The target is a DUF960 family protein from Brochothrix thermosphacta, and the stretch shown may be only one domain of it: MIDKYVTRVAHTEIPFVLQQLIWRLYERGYPETKKQDYLQVFIINREEGYTKITMKQERPMEKQVIPINQLFDFNGSVWLIKENEYIVMMLPSDY
The binder is a nanobody, a single antibody domain, and it begins as: QVQLVESGGGLVQAGGSLRLSCTASGRTSSIDTMAWFRQAPGKEREFLATVFWSDGSTYYMDSVKGRFTISRDKGKNTVYLQMDSLKPEDTAVYYCTAIVGLFNPEQYWGQGTQVTVSS

Co-folded model of the target and the binder:
Amino acid sequence: MIDKYVTRVAHTEIPFVLQQLIWRLYERGYPETKKQDYLQVFIINREEGYTKITMKQERPMEKQVIPINQLFDFNGSVWLIKENEYIVMMLPSDY
Amino acid sequence: QVQLVESGGGLVQAGGSLRLSCTASGRTSSIDTMAWFRQAPGKEREFLATVFWSDGSTYYMDSVKGRFTISRDKGKNTVYLQMDSLKPEDTAVYYCTAIVGLFNPEQYWGQGTQVTVSS
């Protein structure tokens, strides 16, 4: 079990349901490997009638695209950064 | 498809404690996340804490961290909120919520339970 945190800005700007989906995608991981980099990038794009979440990391290089059958009032990037015994959800502006 | 019933609210003096419960029924096997929110009169509904159903991990708003503890009992399909060191500012209706599904997410709410903290 690892402690999860959300910055105040991320909590305010990211809809609650979308925050939970991002955490679940993190726990689910990538199909090809269970190795996770310290930084996970989630790019949230509003499409026609659905939300596209692109989850990616650099080492090892992995990418998956997840279509969500719901629209959220958010576009942009969300970062999960793992530090020792905890993970923080933030916007790039929080760094 | 998922029904949530909160209990445990009531009147308590400042400095006291309460334990809220929320029991899920219906299609509960697909619940992935449960959480607590509250709404004071004239204010927007405020997130308090989340528990992830699979591994029991949690996260909290800073304003309640250290005073409130969320936990779950999978066998009883129940989430709890232990509230300690209560303040009059904690007076609100407390709501339980559950999120079901990943690709087609749905959020369910309970009807709420009143917590009143007297000075």

Residue numbers simply count along each chain as shown, not by an antibody numbering scheme. No laboratory measurement stands behind what follows: the structures are computed, and each effect is called from how a structure prediction model rates the modelled interface.

Where does the nanobody sit? Mostly against helical residues of the target: His11, Phe16, Val17, Gln20, Leu21, Trp23, Arg24, Leu25, Glu27 and Arg28. Beside them lie the strand residues Lys4, Tyr5, Val6, Ile66, Pro67 and Ile68, and the loop residues Met1, Asn69, Gln70 and Phe72. The surface is therefore mixed, with greasy patches broken up by charges of both signs.

And what does the binder bring to it? From CDR1, Asp32 forms a salt bridge with target Arg24. From CDR2, Phe52 rests on Lys4 and Trp23, Ser57 hydrogen-bonds to Lys4, and Tyr59 touches Lys4, Val6, Gln20 and Trp23. From CDR3, Ile99 meets Phe16, Val17 and Gln20, Leu102 lies against Arg24, Leu25 and Arg28, and Pro105 nestles among Val17, Leu21, Ile68 and Gln70. Each substitution below is made in the binder and judged against the best design so far, the parent sequence.

Is complex formation with the target favoured or disfavoured by Phe103Thr, in CDR3? Neither; predicted binding is about the same, and the parent sequence stays. Phe103 lies against target Ile66 and makes a backbone-to-backbone hydrogen bond with Asn69. Thr103 gives up the Ile66 contact and keeps the bond. Perhaps that bond, which does not depend on the side chain, helps the smaller residue to be tolerated.

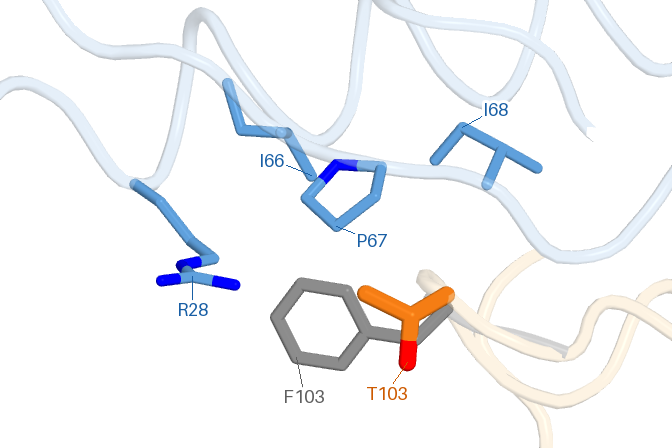
Phe103Thr in close-up, with the old side chain in gray, the new one in orange, and target residues Arg28, Ile66, Pro67 and Ile68 in blue. Each close-up shows one of several predicted models, with close polar atoms joined by dashes; a bond that most other predictions lack is treated as absent in the text.

Might a variant with two substitutions, Phe52Tyr in CDR2 and Leu102Ile in CDR3, be expected to bind the target more poorly? Yes, much poorer binding is expected, and the parent sequence is kept. Phe52 covers Lys4 and Trp23 of the target, while Leu102 reaches Arg24, Leu25 and Arg28. For the variant, the model cannot place either new side chain reliably, so there are no new contacts to read. Nor can we tell which substitution does the harm.

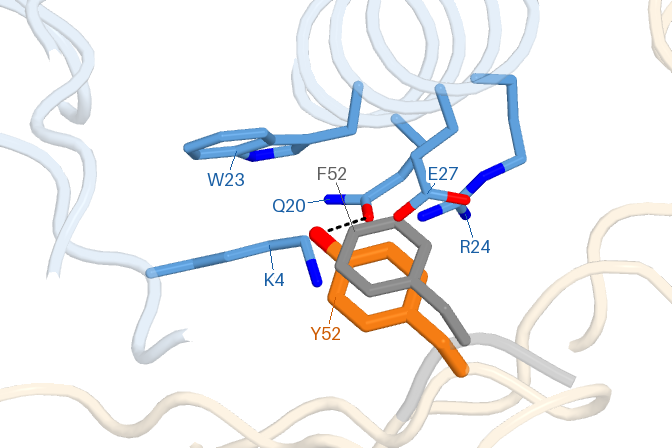
Phe52Tyr in close-up, with target residues Lys4, Gln20, Trp23, Arg24 and Glu27.

Does Pro105Gln, in CDR3, strengthen or weaken the complex with the target? It weakens it greatly, by the model's prediction, and the parent sequence stands. Pro105 touches Val17, Leu21, Ile68 and Gln70, a largely hydrophobic group. Gln105 has no dependable placement in the model. A plausible reason is polarity: glutamine brings a polar side chain to a spot lined mostly by greasy ones.

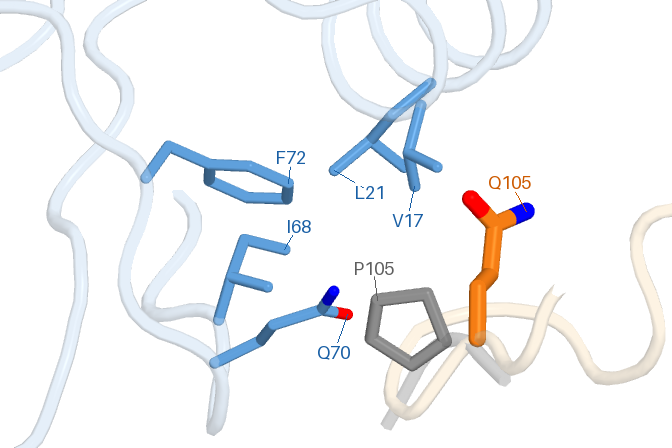
Pro105Gln in close-up, with target residues Val17, Leu21, Ile68, Gln70 and Phe72.

Is complex formation favoured or disfavoured by Phe52Leu, in CDR2? Neither; the prediction barely moves, and the parent sequence is unchanged. Phe52 touches both Lys4 and Trp23 of the target, and Leu52 holds on to Trp23 alone. Meanwhile the binder's Ser57 adds a packing contact with Lys4. Leucine is smaller than phenylalanine but still hydrophobic, which may be enough beside the tryptophan.

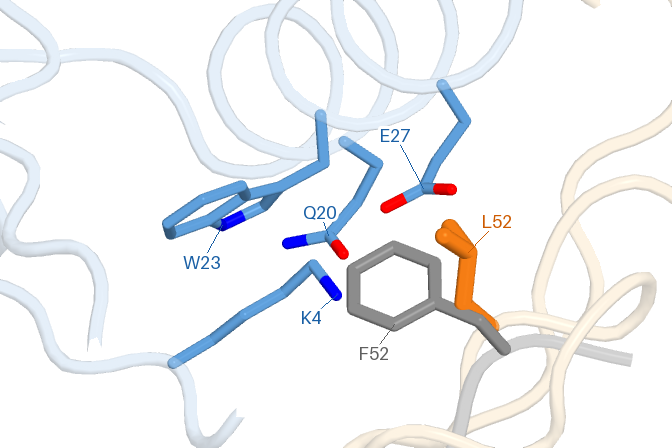
Phe52Leu in close-up, with target residues Lys4, Gln20, Trp23 and Glu27.

Might the Leu102Trp variant be expected to bind the target more poorly? Yes, far more poorly, according to the model, so the parent sequence remains. Yet Trp102 touches the same three target residues as Leu102 did: Arg24, Leu25 and Arg28. Elsewhere, Lys65 gains a salt bridge with Asp3, and Asn104 loses its hydrogen bond to Asn69. Tryptophan is much larger than leucine, and its bulk may disturb the neighbouring loop, though the contact list alone does not prove it.

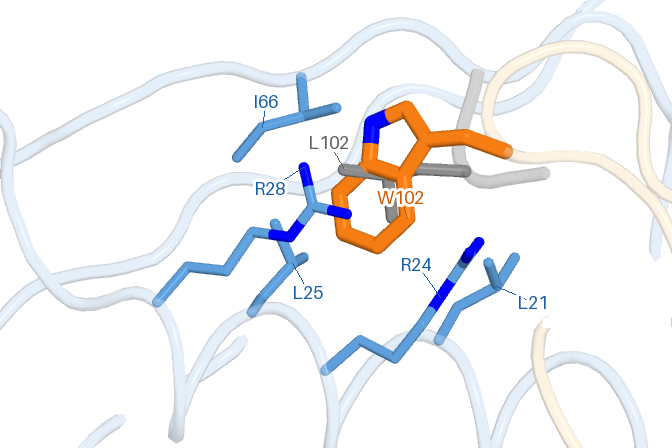
Leu102Trp in close-up, with target residues Leu21, Arg24, Leu25, Arg28 and Ile66.

Do Phe52Met in CDR2 and Phe103Glu in CDR3, made together, strengthen or weaken the complex with the target? They strengthen it, the model predicts, and this variant becomes the parent sequence. Where Phe52 met Lys4 and Trp23, Met52 meets Trp23 and Arg24. Glu103 keeps both the contact with Ile66 and the backbone bond with Asn69. Ser57 now also packs against Lys4, and Leu102 trades Arg28 for Leu21. Methionine, like leucine, keeps a hydrophobic side chain by Trp23, but the gain belongs to the pair and cannot be divided.

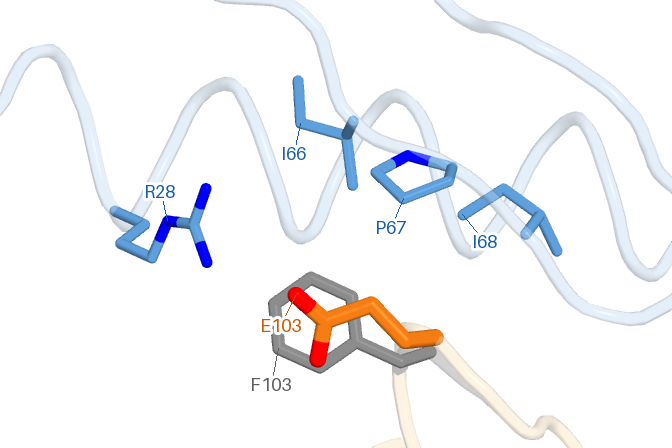
Phe103Glu in close-up, with target residues Arg28, Ile66, Pro67 and Ile68.

Is complex formation favoured or disfavoured by Glu103Val together with Pro105Leu, both in CDR3? Strongly disfavoured, in the model's estimate, and the parent sequence holds. In that parent, Glu103 lies on Ile66 and shares a backbone bond with Asn69, while Pro105 touches Leu21, Ile68 and Gln70. The model settles on no trustworthy position for Val103 or Leu105. Both newcomers are hydrophobic, so grease alone evidently does not secure a good prediction here. The contacts offer no further explanation.

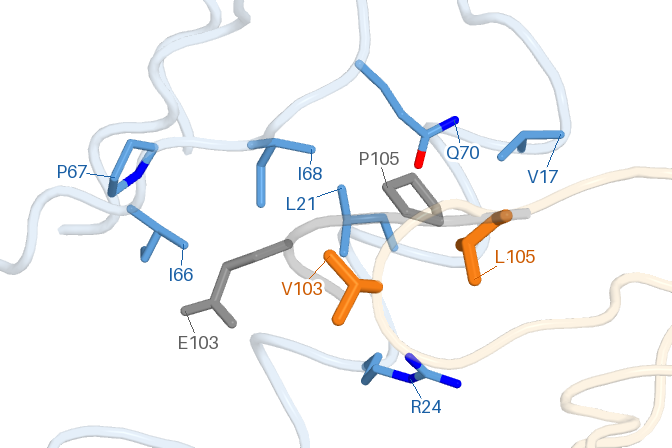
Pro105Leu and Glu103Val in close-up, with target residues Val17, Leu21, Arg24, Ile66, Pro67, Ile68 and Gln70.

Might the Leu102Met variant be expected to bind the target more poorly? Yes, poorer binding is expected, and the parent sequence is retained. Met102 keeps Leu102's contacts with Leu21, Arg24 and Leu25, and even adds Arg28. The losses fall in CDR2: Thr50 drops a hydrogen bond to Gln20, and both Ser57 and Tyr59 lose their packing on Lys4. Methionine is longer and more flexible than leucine, so the change may be felt beyond its own position.

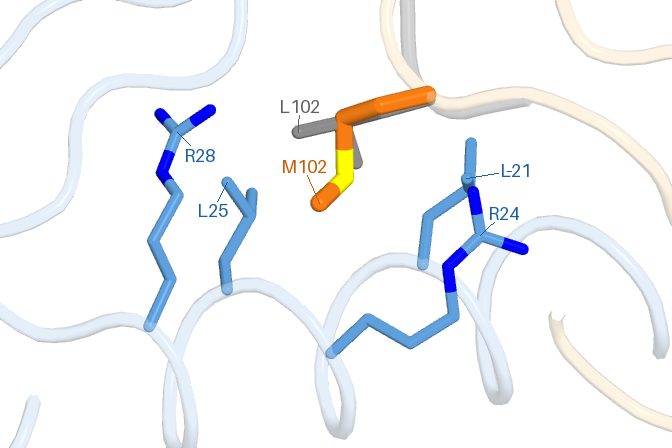
Leu102Met in close-up, with target residues Leu21, Arg24, Leu25 and Arg28.

Do Asn104His and Gln107Ile, both in CDR3, strengthen or weaken the complex with the target? Neither, as far as the model can tell; predicted binding is about the same and the parent sequence stays. His104 loses the contact and hydrogen bond that Asn104 makes with Asn69. Ile107, by contrast, keeps Val17, adds Ile68 and Phe72, and makes a backbone hydrogen bond to Asn69. The whole binder also shifts its pose, rearranging several framework contacts. Losses and gains may roughly cancel, but the pair hides what each substitution does.

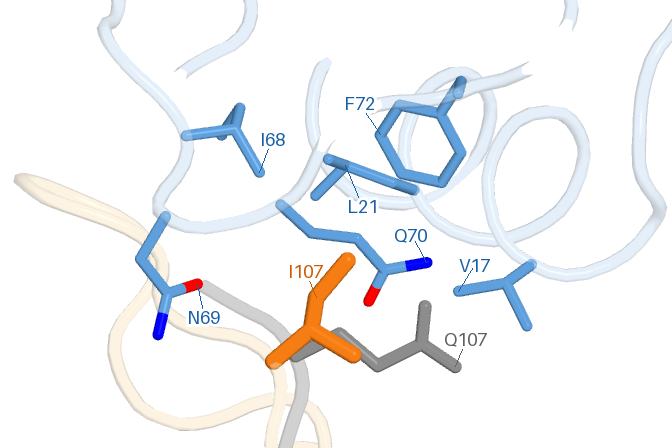
Gln107Ile in close-up, the old binder laid onto the new pose, with target residues Val17, Leu21, Ile68, Asn69, Gln70 and Phe72.

Is complex formation favoured or disfavoured by Gly101Glu with Asn104Phe, again in CDR3? Heavily disfavoured, the model predicts, so the parent sequence carries on. Gly101 makes only slight contact with target Leu21, whereas Asn104 packs against Asn69 and hydrogen-bonds to it. Neither Glu101 nor Phe104 is positioned with any certainty. Phenylalanine cannot offer the side-chain hydrogen bonding that asparagine can, which may matter beside Asn69, but Glu101 could equally be at fault.

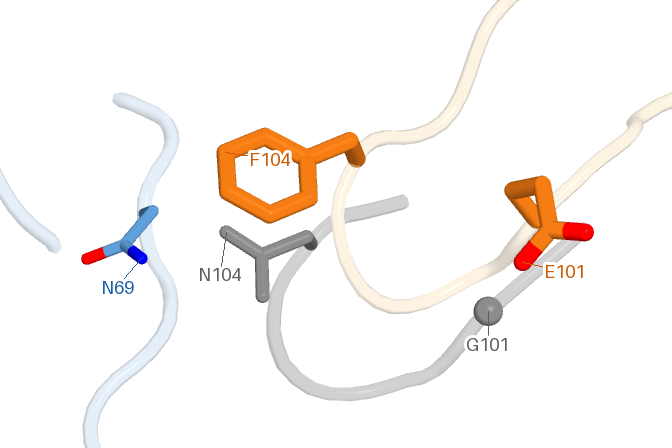
Asn104Phe and Gly101Glu in close-up, with target residue Asn69.

Might a variant carrying Gly101Asn and Leu102Ile be expected to bind the target more poorly? Yes, very much so on the model's reckoning, and the parent sequence is kept. Asn101 finds no lasting contact with the target, where Gly101 had only grazed Leu21. Ile102 still touches Leu21, Arg24 and Leu25, exactly as Leu102 does. The contacts therefore do not account for so large a drop, and the two substitutions cannot be separated.

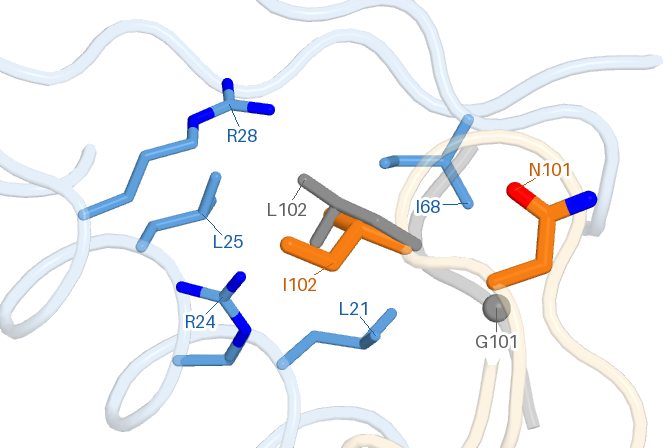
Leu102Ile and Gly101Asn in close-up, with target residues Leu21, Arg24, Leu25, Arg28 and Ile68.

Do Asp32Glu in CDR1 and Pro105Ala in CDR3, made together, strengthen or weaken the complex with the target? They do neither; the model puts the variant level with the parent sequence, which stays. Glu32 preserves Asp32's contact and salt bridge with Arg24. Ala105 keeps Leu21, loses its packing on Ile68 and Gln70, and gains a backbone hydrogen bond to Gln70. Asp55 picks up contacts with Glu27, while Ser57 lets go of Lys4. Alanine is small and nonpolar, which may be why it is tolerated here.

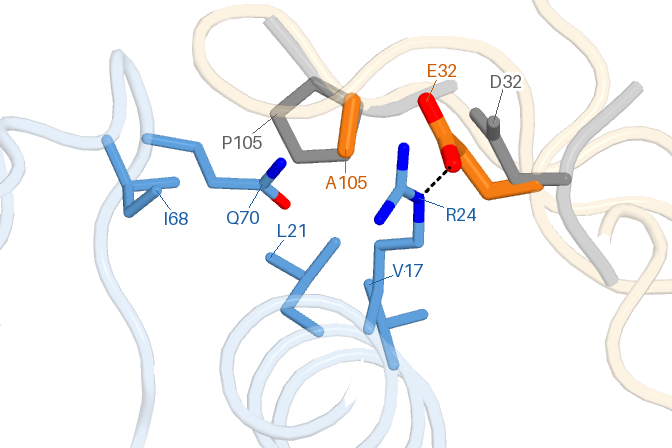
Pro105Ala and Asp32Glu in close-up, with target residues Val17, Leu21, Arg24, Ile68 and Gln70.

Is complex formation favoured or disfavoured by Asp32Glu on its own? Favoured; the model expects better binding, and Glu32 joins the parent sequence. Both acids touch target Arg24 and form a salt bridge with it, so the negative charge stays opposite a positive one. The only new contact is elsewhere, between the binder's Thr97 and Phe16. Glutamate's extra length may suit the arginine slightly better, but the contacts do not show why.

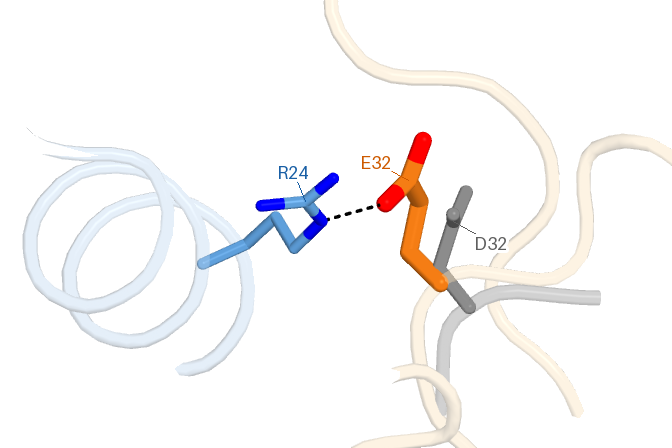
Asp32Glu in close-up, with target residue Arg24.

Might Ser57Glu in CDR2, combined with Gly101Gln in CDR3, be expected to make the nanobody bind the target more poorly? Yes, far poorer binding is predicted, and the parent sequence remains. Ser57 touches Met1 and Lys4 and hydrogen-bonds to Lys4. Glu57 replaces all this with a salt bridge to Lys4, which sounds like sensible chemistry. Gln101, however, settles against nothing on the target, and packing is lost between Glu32 and Arg24, Tyr59 and Val6, and Leu102 and Leu21. Which substitution is responsible remains open.

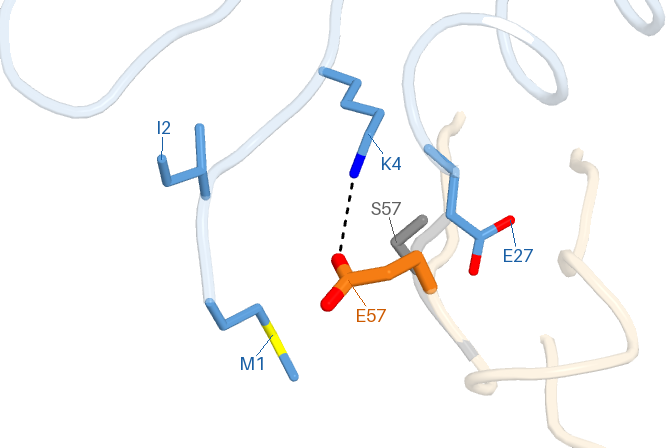
Ser57Glu in close-up, with target residues Met1, Ile2, Lys4 and Glu27.

Do Tyr59Arg in CDR2 and Glu103Arg in CDR3 strengthen or weaken the complex with the target? They weaken it, by prediction, and the parent sequence stays in place. Tyr59 touches Lys4, Val6 and Trp23 and hydrogen-bonds to Gln19 and Gln20. Arg59 keeps Lys4 and Val6 and adds Tyr5, but loses the rest. Arg103 swaps Ile66 for Pro67 and keeps the backbone bond with Asn69. One likely drawback is charge, since Arg59 sits against the equally positive Lys4, though the pair's effects are not isolated.

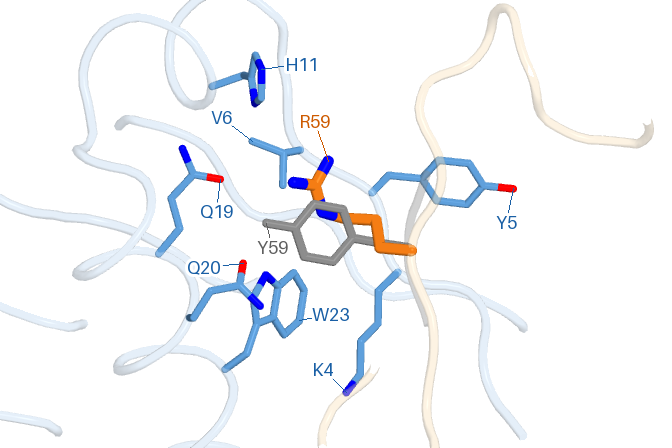
Tyr59Arg in close-up, with target residues Lys4, Tyr5, Val6, His11, Gln19, Gln20 and Trp23.

Is complex formation favoured or disfavoured by Thr33Ser in CDR1 with Glu103Phe in CDR3? Favoured; better binding is predicted, and the variant becomes the parent sequence, with phenylalanine back at position 103. Ser33 touches Gln20 just as Thr33 does. Phe103 keeps the contact with Ile66 and the backbone bond with Asn69. Two contacts even disappear, Thr97 with Phe16 and Leu102 with Leu21. The contacts leave the gain unexplained, and it belongs to the pair.

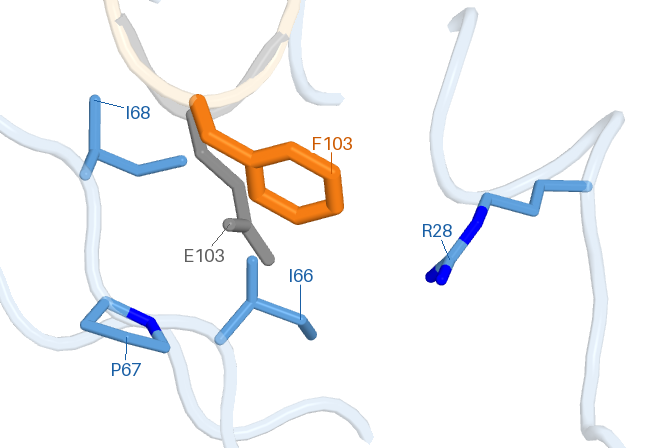
Glu103Phe in close-up, with target residues Arg28, Ile66, Pro67 and Ile68.

Might a variant with Phe103Asp and Pro105Thr, both in CDR3, be expected to bind the target more poorly? Yes, drastically so in the model's view, and the parent sequence is untouched. Phe103 offers its ring to Ile66, and Pro105 touches Leu21, Ile68 and Gln70. Asp103 and Thr105 both lack a reliable modelled position. Both substitutions put more polar side chains near hydrophobic target residues, a plausible handicap, but the blame cannot be shared out.

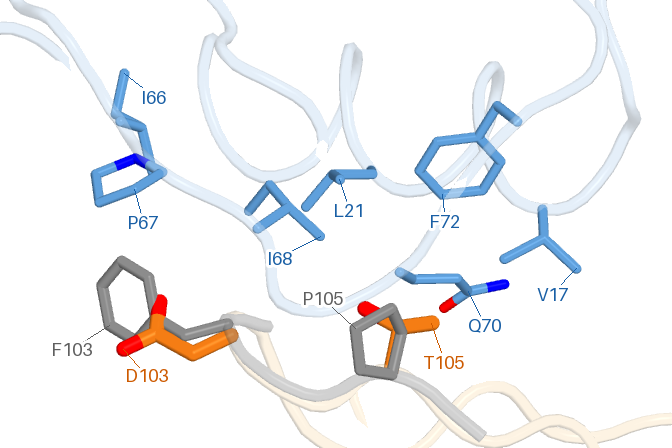
Pro105Thr and Phe103Asp in close-up, with target residues Val17, Leu21, Ile66, Pro67, Ile68, Gln70 and Phe72.

Does Ser57Tyr, in CDR2, strengthen or weaken the complex with the target? It weakens it, the model predicts, and the parent sequence is retained. Tyr57 still lies against Lys4 but loses Ser57's hydrogen bond to it and the contact with Met1. Nearby, Tyr59 loses its own hold on Lys4, while Leu102 regains Leu21. The much larger tyrosine may crowd a place that serine fits.

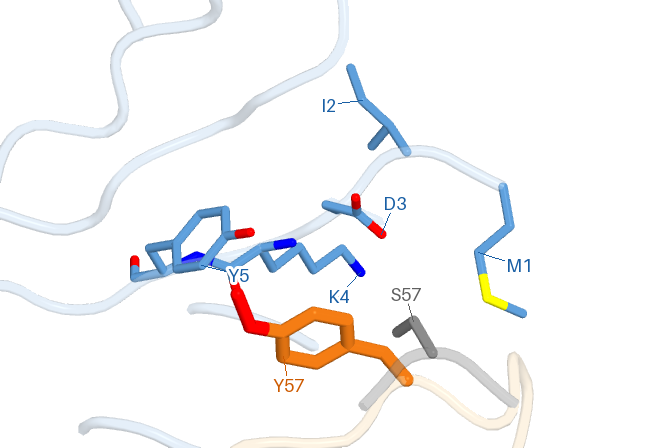
Ser57Tyr in close-up, with target residues Met1, Ile2, Asp3, Lys4 and Tyr5.

So which design comes out on top? It is the parent sequence left standing, which differs from the starting nanobody by Asp32Glu, Thr33Ser and Phe52Met, and is predicted to bind far better than that start: QVQLVESGGGLVQAGGSLRLSCTASGRTSSIESMAWFRQAPGKEREFLATVMWSDGSTYYMDSVKGRFTISRDKGKNTVYLQMDSLKPEDTAVYYCTAIVGLFNPEQYWGQGTQVTVSS

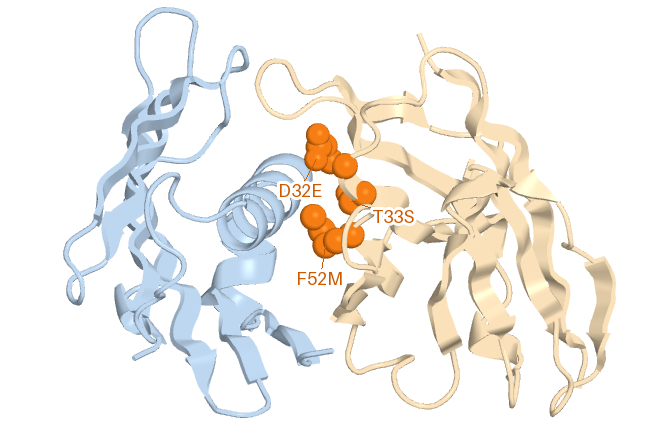
The whole final complex, with the target in pale blue, the binder in pale orange, and the side chains that differ from the start as orange spheres.

What, then, does this target want from a binder? The predictions favor an acid at position 32, facing Arg24, with glutamate ahead of aspartate. At position 52, beside Trp23, they favor a hydrophobic side chain: leucine matches phenylalanine, and methionine arrives in an improved pair. Tyrosine there appears only in a failing pair, so its own effect is uncertain.

In CDR3, they favor leucine at 102. Tryptophan and methionine each do worse alone, and isoleucine appears only in two poor pairs. Proline suits 105, among Leu21, Ile68 and Gln70; glutamine there is costly by itself, while alanine is tolerated alongside Asp32Glu. Position 103 is more forgiving: threonine alone changes little, and the backbone bond to Asn69 survives several side chains. Valine, aspartate and arginine there occur only in weaker pairs.

Near Lys4, the predictions favor a small, polar serine at 57 over a bulky tyrosine. Keeping Tyr59 and Gly101 is the cautious choice, since every replacement tried sits in a poorer pair, but none was tested alone. The advice is to match Arg24 with negative charge, keep the hydrophobic contacts well fitted, and avoid bulk or polarity where they disturb them. Whether any of these designs really binds is still unknown.